The target is a DUF4399 domain-containing protein from Nitrospirota, possibly just one domain of it. The site is a face of beta strands with adjoining loops and a short helical stretch, and the binder is an antibody Fv.

Target: MHVMGRIGFMGLGIALSGALAGAPVFAEDKSADKPPIEDGSKIMITSPKDGEEVDDSFELKYELTKGSQATHAHVYVDGQYQKGFSGELKGLSKGDHRITVKGATKDHDLVTAAHTITVEVE

Starting binder: VH: EVQLVESGGGLVQPGGSLRLSCAASGFPVYKYAMHWVRQAPGKGLEWVASIDLFASLIYYADSVKGRFTISADTSKNTAYLQMNSLRAEDTAVYYCARGGEGYSSAHGYHFEYWGQGTLVTVSS VL: DIQMTQSPSSLSASVGDRVTITCRASQDIRYYLAWYQQKPGKAPKLLIYSTDKLQSGVPSRFSGSRSGTDFTLTISSLQPEDFATYYCQQSDSNGSMWTFGQGTKVEIK

The two are predicted to dock like this:
């Protein structure tokens, strides 16, 4: 959702790679082909902040509080699964982009826990 | 083939309630933003509410906040609009719409597929 | 709240005419604007999104453009099936509202 206002705030400088926190998987878009599982997990994107202006390459950090089934997270930009995500998003065109981090089970099924921010790429 | 079928419209008195349904086929509601847009008789279009289950986002127009609740049931592949405390100015055809591909701020939130609409009349 | 002002409210034109419809946003919405066509008794149909991107299946005689906060829908050669009401819609993330213009009715002369 790009209804969030622009916030001219750069990241905090403490970088926790999302790939290291949510271990990259080679699960394809097929994980989004099933209804998500409600498992009590929670996701919080910690950097960038919602509405932040960013470069076309930036680090994405998030925290997964595991519920009963989630083991890691999947990252989506504008609805596109970021296969092989290793902590940095690159090559985004100028303008607003939606970044969603969504919890996943060991079998790569999605859980309902998600957090979405909008960033403005310069 | 993407199809959206609204139901649940009808005649209701001020202060009453209705629940609109939007049965979706050809896509799963848990992967796409779903929207309600209304059109009063002889008037233009007004966005009402949106839900994106995938992204965990819900939004309401100011005119309906606190009175309307949007929701979706993935097992029935159906979105809903619960309308409470109805007023004469809520009289309209209510359309269900699906967002476009890639819920991207780069493309904006436009309404790619629309249902046929269901009429809600609020009259004493 | 972002207001969208369409002009004209209505226009009369003949088949083959070039038609332009303008939509002005009350604040900067960048390229986040869509155009819809609606015929009486029918749901709207998406024509253009992101200012100038043509929806699949829409004839190439439809085009969109932007100058600042002014957006234009152009029909290069009006066809009989193009007589309808047209709406612009802002889709910017700067608010939680996706507001529409009040509409422009295109009628046969």
């Amino acid at each position: 959702m790009h209804v969030m206002g622009r916030i001219g705030f750069m990241g905090l400088g403490i970088a926790l790679s999302g790939a290291l926190a949510g271990a990259p998987v080679f699960a394809e878009d097929k994980s989004a082909d099933k209804p998500p599982i409600e498992d009590g997990s929670k996701i919080m994107i910690t950097s960038p902040k919602d509405g932040e202006e960013v470069d076309d390459s930036f680090e994405l950090k998030y925290e997964l509080t595991k519920g009963s089934q989630a083991t890691h997270a999947h990252v989506y930009v504008d609805g596109q699964y970021q296969k092989g995500f290793s902590g940095e998003l690159k090559g985004l065109s100028k303008g607003d982009h939606r970044i969603t981090v969504k919890g996943a089970t060991k079998d790569h099924d999605l859980v309902t826990a998600a957090h979405t921010i909008t960033v403005e790429v310069e | 083939e993407v199809q959206l079928v609204e139901s649940g419209g009808g005649l209701v008195q001020p202060g009453g309630s209705l629940r609109l349904s939007c049965a979706a086929s050809g896509f799963p509601v848990y992967k796409y933003a779903m929207h309600w847009v209304r059109q009063a008789p002889g008037k233009g279009l007004e966005w009402v509410a949106s839900i994106d289950l995938f992204a965990s986002l819900i939004y309401y127009a100011d005119s309906v906040k606190g009175r309307f609740t949007i929701s979706a049931d993935t097992s029935k592949n159906t979105a809903y609009l619960q309308m409470n405390s109805l007023r004469a100015e809520d009289t309209a055809v209510y359309y269900c719409a699906r967002g476009g591909e890639g819920y991207s701020s780069a493309h904006g939130y436009h309404f790619e597929y629309w249902g046929q609409g269901t009429l809600v009349t609020v009259s004493s | 709240d972002i207001q969208m002002t369409q002009s004209p409210s209505s226009l009369s034109a003949s088949v083959g005419d070039r038609v332009t419809i303008t939509c002005r946003a009350s604040q900067d919405i960048r390229y986040y604007l869509a155009w819809y066509q609606q015929k009486p008794g029918k749901a709207p149909k998406l024509l253009i999104y992101s200012t100038d991107k043509l929806q699949s299946g829409v004839p190439s005689r439809f085009s969109g453009s932007r100058s600042g906060t002014d957006f234009t829908l152009t029909i290069s050669s009006l066809q009989p099936e193009d007589f309808a009401t047209y709406y612009c819609q802002q889709s910017d993330s700067n608010g939680s509202m996706w507001t529409f213009g009040q509409g422009t009715k295109v009628e046969i002369k």

H: and L: mark the binder's heavy and light chains, each numbered sequentially, and residues without a prefix are the target's. Every structure and outcome here is computed, not measured in a lab. Each round mutates the working design, the best so far, and is compared with it.

Q: In CDR-H1, H:Y30 lies against D33 through P36, hydrogen-bonding to their backbone. In CDR-H2, H:F54 rests on Y76, T100 and K102. Are H:Y30T and H:F54V predicted to make the binder stickier?

A: No, far less sticky. No reliable pose emerges. Small branched side chains probably cannot cover what the rings did, though either mutation could be responsible.

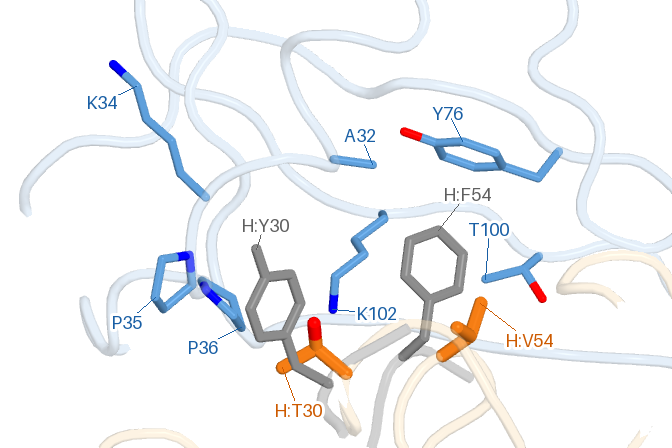
H:Y30T and H:F54V near P35, P36, Y76 and K102, with old side chains gray, new ones orange and target residues blue. Throughout, dashed lines are the polar contacts of just the one model drawn; some don't hold up in repeat predictions, and the text doesn't count them.

Q: Might H:Y30L on that same stretch, with H:G108Y at a CDR-H3 position lacking steady contact, be expected to bind more poorly?

A: Yes, poorer binding is expected. The pose shifts, H:L30 reaches only D33, H:Y108 finds no partner and H:Y109 loses R98. Leucine may be too small to span the prolines.

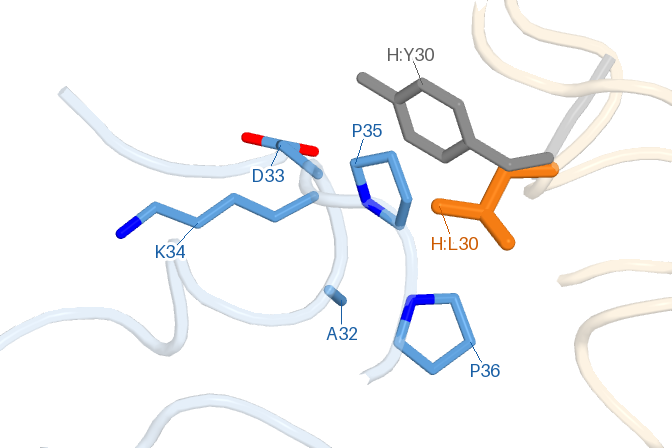
H:Y30L beside A32 through P36.

Q: H:S56 sits against A114. How would you rate H:Y30R with H:S56F?

A: Very harmful to predicted binding. The complex cannot be modelled with confidence. Arginine may suit the prolines poorly, or phenylalanine may crowd A114.

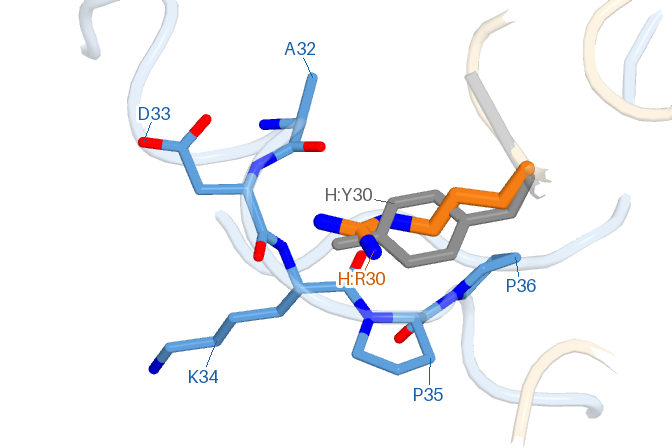
H:Y30R beside A32 through P36.

Q: H:S105 hydrogen-bonds to the backbone of D96 through R98, L:R30 forms salt bridges with D96 and E120, and L:S96 has no steady contact. Should H:S105T, L:R30Q and L:S96Y make the modelled binder stickier?

A: No, about equally sticky. In a different pose, H:T105 leans on R98, L:Q30 grazes D96, and L:Y96 brushes D50 and T118. The original polar bonds therefore seem dispensable. The starting binder remains the working design.

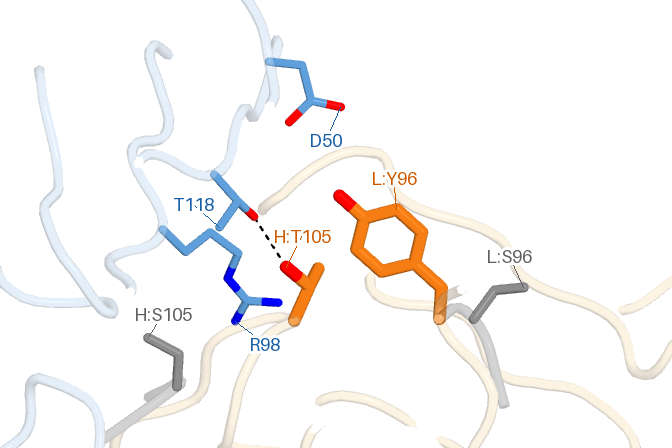
H:S105T and L:S96Y with D50, R98 and T118.

Q: H:L57 rests on T116. Might H:L57Y, with H:Y30F at the prolines and H:S105K by the D96 strand, be expected to weaken binding?

A: Yes, it should be weaker. The pose shifts, and H:F30 keeps the packing without tyrosine's hydrogen bonds. H:Y57 bonds to the T116 backbone, while H:K105 trades its backbone bonds for one to S93. The lost bonds may outweigh the new ones.

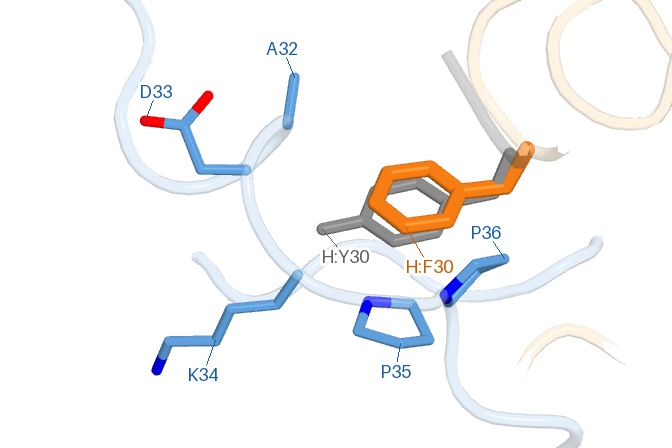
H:Y30F against A32 through P36.

Q: H:D52 only skims R98, and H:S105 holds the backbone there. How do H:D52H and H:S105R rate?

A: Harmful, by prediction. H:R105 gains a salt bridge with D96, but H:H52 has no steady contact, and the shifted pose costs H:Y30 its bond to D33 and H:A55 its packing on T116. One new charge pair apparently does not repay that.

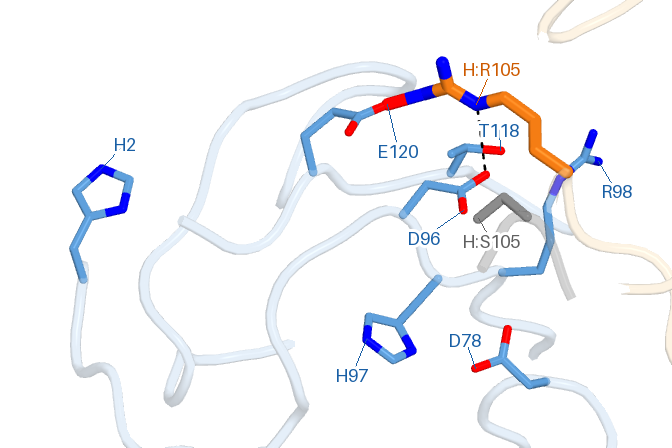
H:S105R near D96, H97 and R98.

Q: Is the binder predicted to get stickier with H:Y30R at the prolines and L:N94D, at a CDR-L3 position without steady contact?

A: No, much less sticky. Again there is no dependable pose. Both variants carrying H:Y30R fare this way, which casts suspicion on the arginine without isolating it.

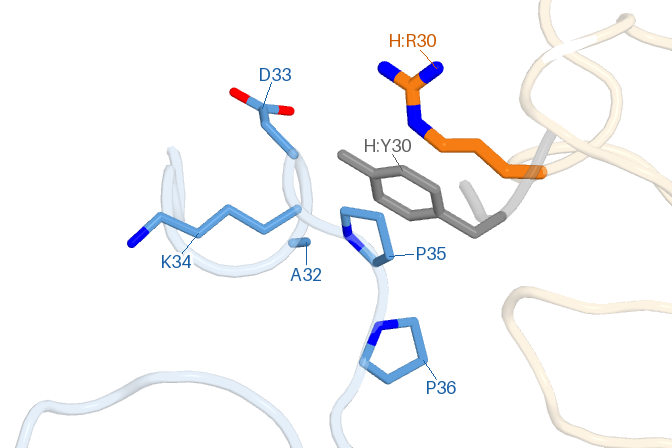
H:Y30R alongside D33, K34, P35 and P36.

Q: L:Y31 brushes K94 and G95, and L:D92 sits close to D96. Might L:Y31L with L:D92Y be expected to bind more poorly?

A: No, it should bind better. The pose shifts, L:L31 makes no steady contact and L:Y92 only grazes D96. The likely benefit is relief of repulsion between two aspartates. Both mutations enter the working design.

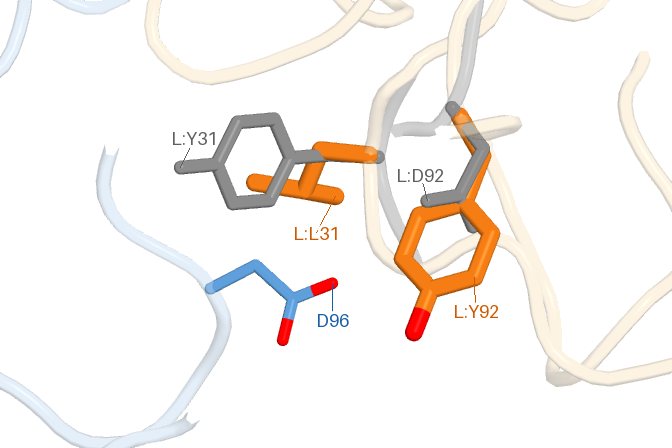
L:Y31L and L:D92Y, shown with D96.

Q: H:K31 touches A32 and forms a salt bridge with D33, while H:S56 meets A114. How would you rate H:K31H with H:S56F?

A: Very harmful, the prediction says. No convincing pose appears. Histidine, shorter and mostly neutral, would probably lose the salt bridge, and H:S56F is a suspect for the second time.

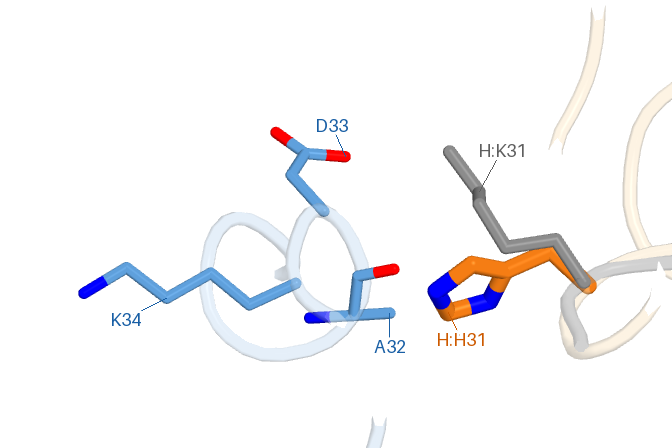
H:K31H near A32, D33 and K34.

Q: H:F54 now nestles against Y76, K102 and L110, and H:G100 has no steady contact. Do H:F54I and H:G100Q make the modelled binder stickier?

A: No, far less sticky. The binder finds no clear placement. As with valine, a branched side chain seems a poor substitute for the flat ring, though losing glycine could also distort CDR-H3.

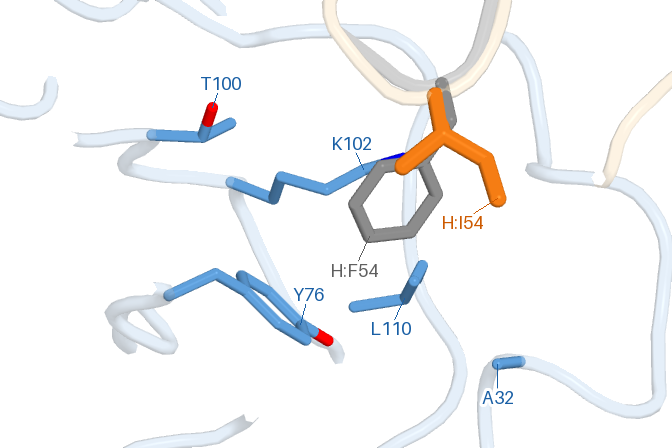
H:F54I among Y76, T100, K102 and L110.

Q: H:D52 skims R98, H:L57 lies on R98 and T116, and H:Y109 packs against R98 and hydrogen-bonds to it. Might H:D52W, H:L57R and H:Y109E be expected to weaken binding?

A: Yes, much poorer binding is expected. H:E109 forms a salt bridge with R98, but in a different pose where neither H:W52 nor H:R57 holds the target. Arginine at H:57 may be repelled by R98.

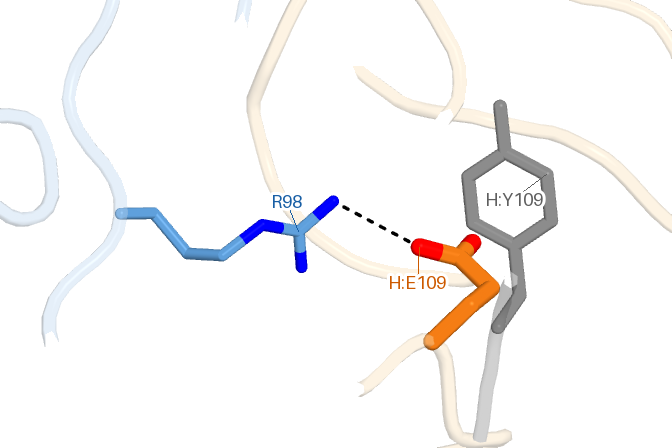
H:Y109E with R98.

Q: In CDR-H3, H:Y103 leans on G79, and H:S104 brushes D78 and G79. How do H:Y103G and H:S104G rate?

A: Beneficial, by prediction. The backbone of H:G103 now hydrogen-bonds to that of G79, the backbone of H:G104 bonds to R98, and H:H107 gains a bond to D96. Shedding side chains probably lets the loop settle closer. Both glycines join the working design.

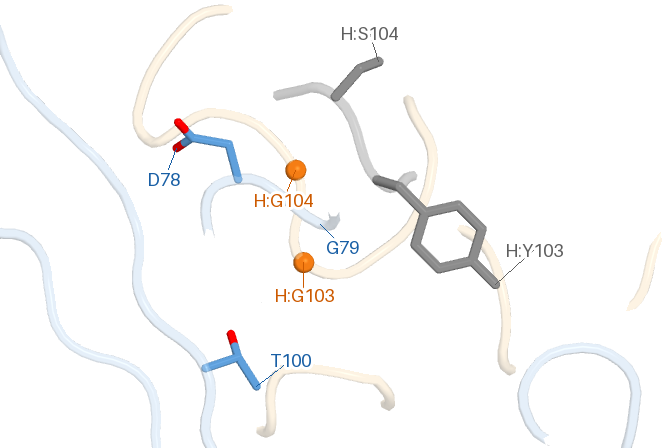
H:Y103G and H:S104G near D78, G79 and T100.

Q: H:Y30 covers K34 through P36 and bonds to the D33 backbone, H:A106 lightly touches R98 and its neighbors, and H:Y109 bonds to R98. Are H:Y30W, H:A106I and H:Y109N predicted to make the binder stickier?

A: Yes, stickier. H:W30 spans A32 through P36, and H:I106 presses on R98. H:N109 lets go, but H:Y59 now bonds to R98. Broader packing is a plausible reason, though no single mutation can claim the credit. All three are carried forward.

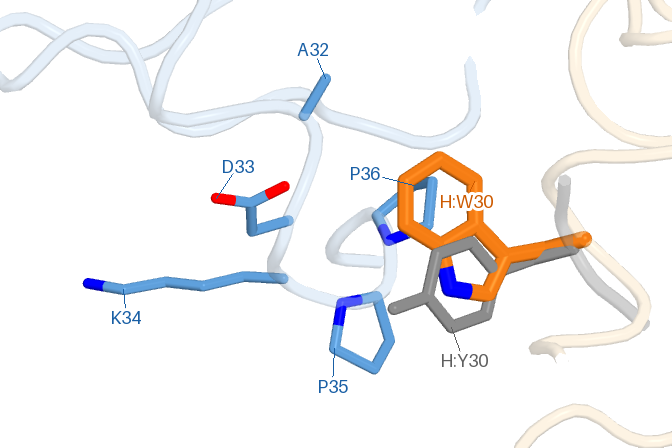
H:Y30W against A32 through P36.

Q: H:W30 covers that stretch, while H:Y59 and the H:G104 backbone bond to R98. Might H:W30M, H:Y59W and H:G104A be expected to bind more poorly?

A: Yes, far more poorly in the model. The pose shifts, H:M30 touches only P36, and H:W59 meets R98 without a hydrogen bond. H:A104 keeps its backbone bond, so the first two seem likelier causes.

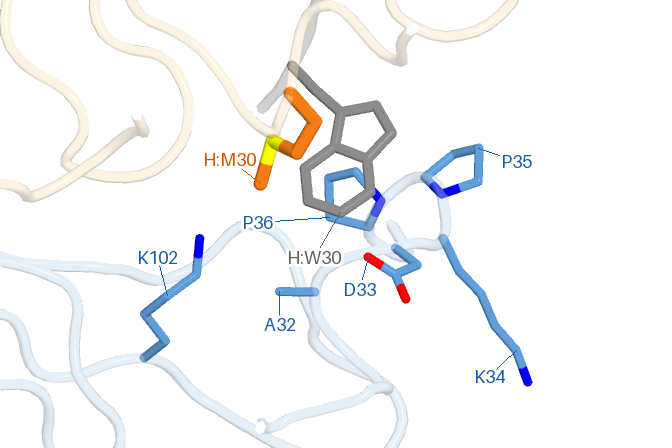
H:W30M beside A32 through P36.

Q: H:L57 rests on R98 and T116, and H:I106 on R98. How would you rate H:L57Y with H:I106F?

A: Very harmful to predicted binding. H:F106 spreads over D96, R98 and T118, but H:Y57 loses T116, and the bonds from H:Y59 to R98 and H:H107 to D96 disappear. The rings may crowd out their neighbors.

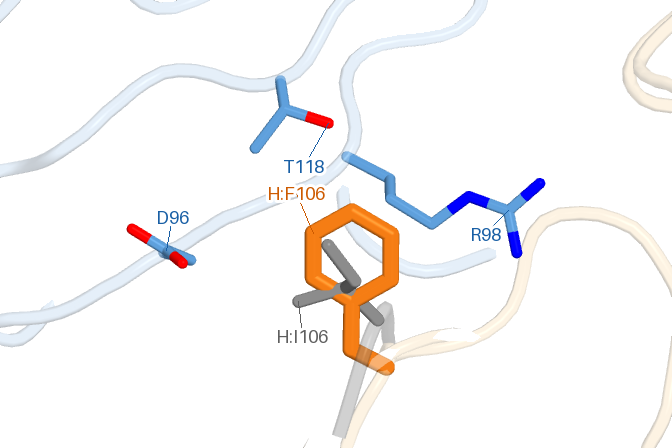
H:I106F with D96, R98 and T118.

Q: H:G104 bonds to R98 through its backbone, and H:H107 touches and hydrogen-bonds to D96. Should H:G104N and H:H107N make the modelled binder stickier?

A: No, less sticky. H:N104 preserves the backbone bond, but H:N107 has no steady contact, and H:K31 loses a bond to A32. Losing the hold on D96 is a likely cause.

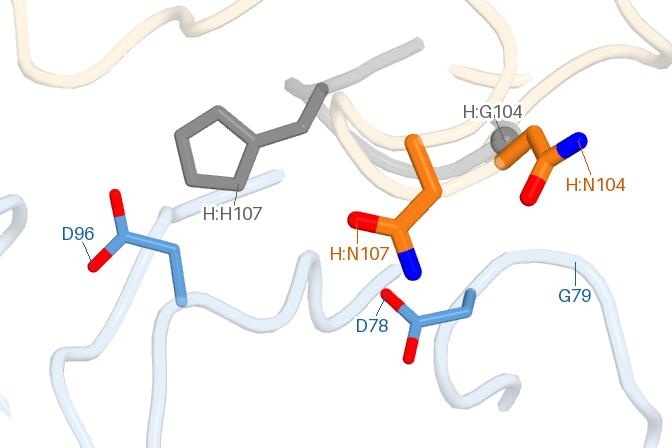
H:G104N and H:H107N near D78, G79 and D96.

The best design overall carries L:Y31L, L:D92Y, H:Y103G, H:S104G, H:Y30W, H:A106I and H:Y109N. It is predicted to bind far better than the starting binder, with a confidently modelled interface.

Final binder: VH: EVQLVESGGGLVQPGGSLRLSCAASGFPVWKYAMHWVRQAPGKGLEWVASIDLFASLIYYADSVKGRFTISADTSKNTAYLQMNSLRAEDTAVYYCARGGEGGGSIHGNHFEYWGQGTLVTVSS VL: DIQMTQSPSSLSASVGDRVTITCRASQDIRLYLAWYQQKPGKAPKLLIYSTDKLQSGVPSRFSGSRSGTDFTLTISSLQPEDFATYYCQQSYSNGSMWTFGQGTKVEIK

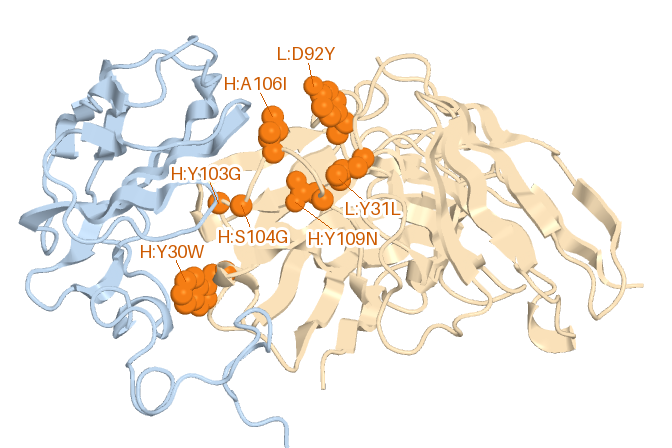
The final complex, target pale blue and binder pale orange, with side chains that differ from the start as orange spheres.

So what does this target want? Every round combines mutations, so these preferences are inferences, and the heavy chain carries the final interface. The predictions favor a large aromatic at H:30, with tryptophan spanning A32 through P36, and lysine beside it at H:31. They favor phenylalanine at H:54 against Y76, K102 and L110, and small residues at H:55 and H:56 along T116 and A114. Around R98 they favor aliphatic side chains at H:57 and H:106 and tyrosine's hydroxyl at H:59. Glycines at H:103 and H:104 bring the backbone to G79 and R98, and histidine at H:107 holds D96.

The predictions argue against an acid at L:92 near D96, non-aromatic residues at H:30 or H:54, rings at H:56, H:57 or H:106, and new salt bridges that come at the expense of existing packing.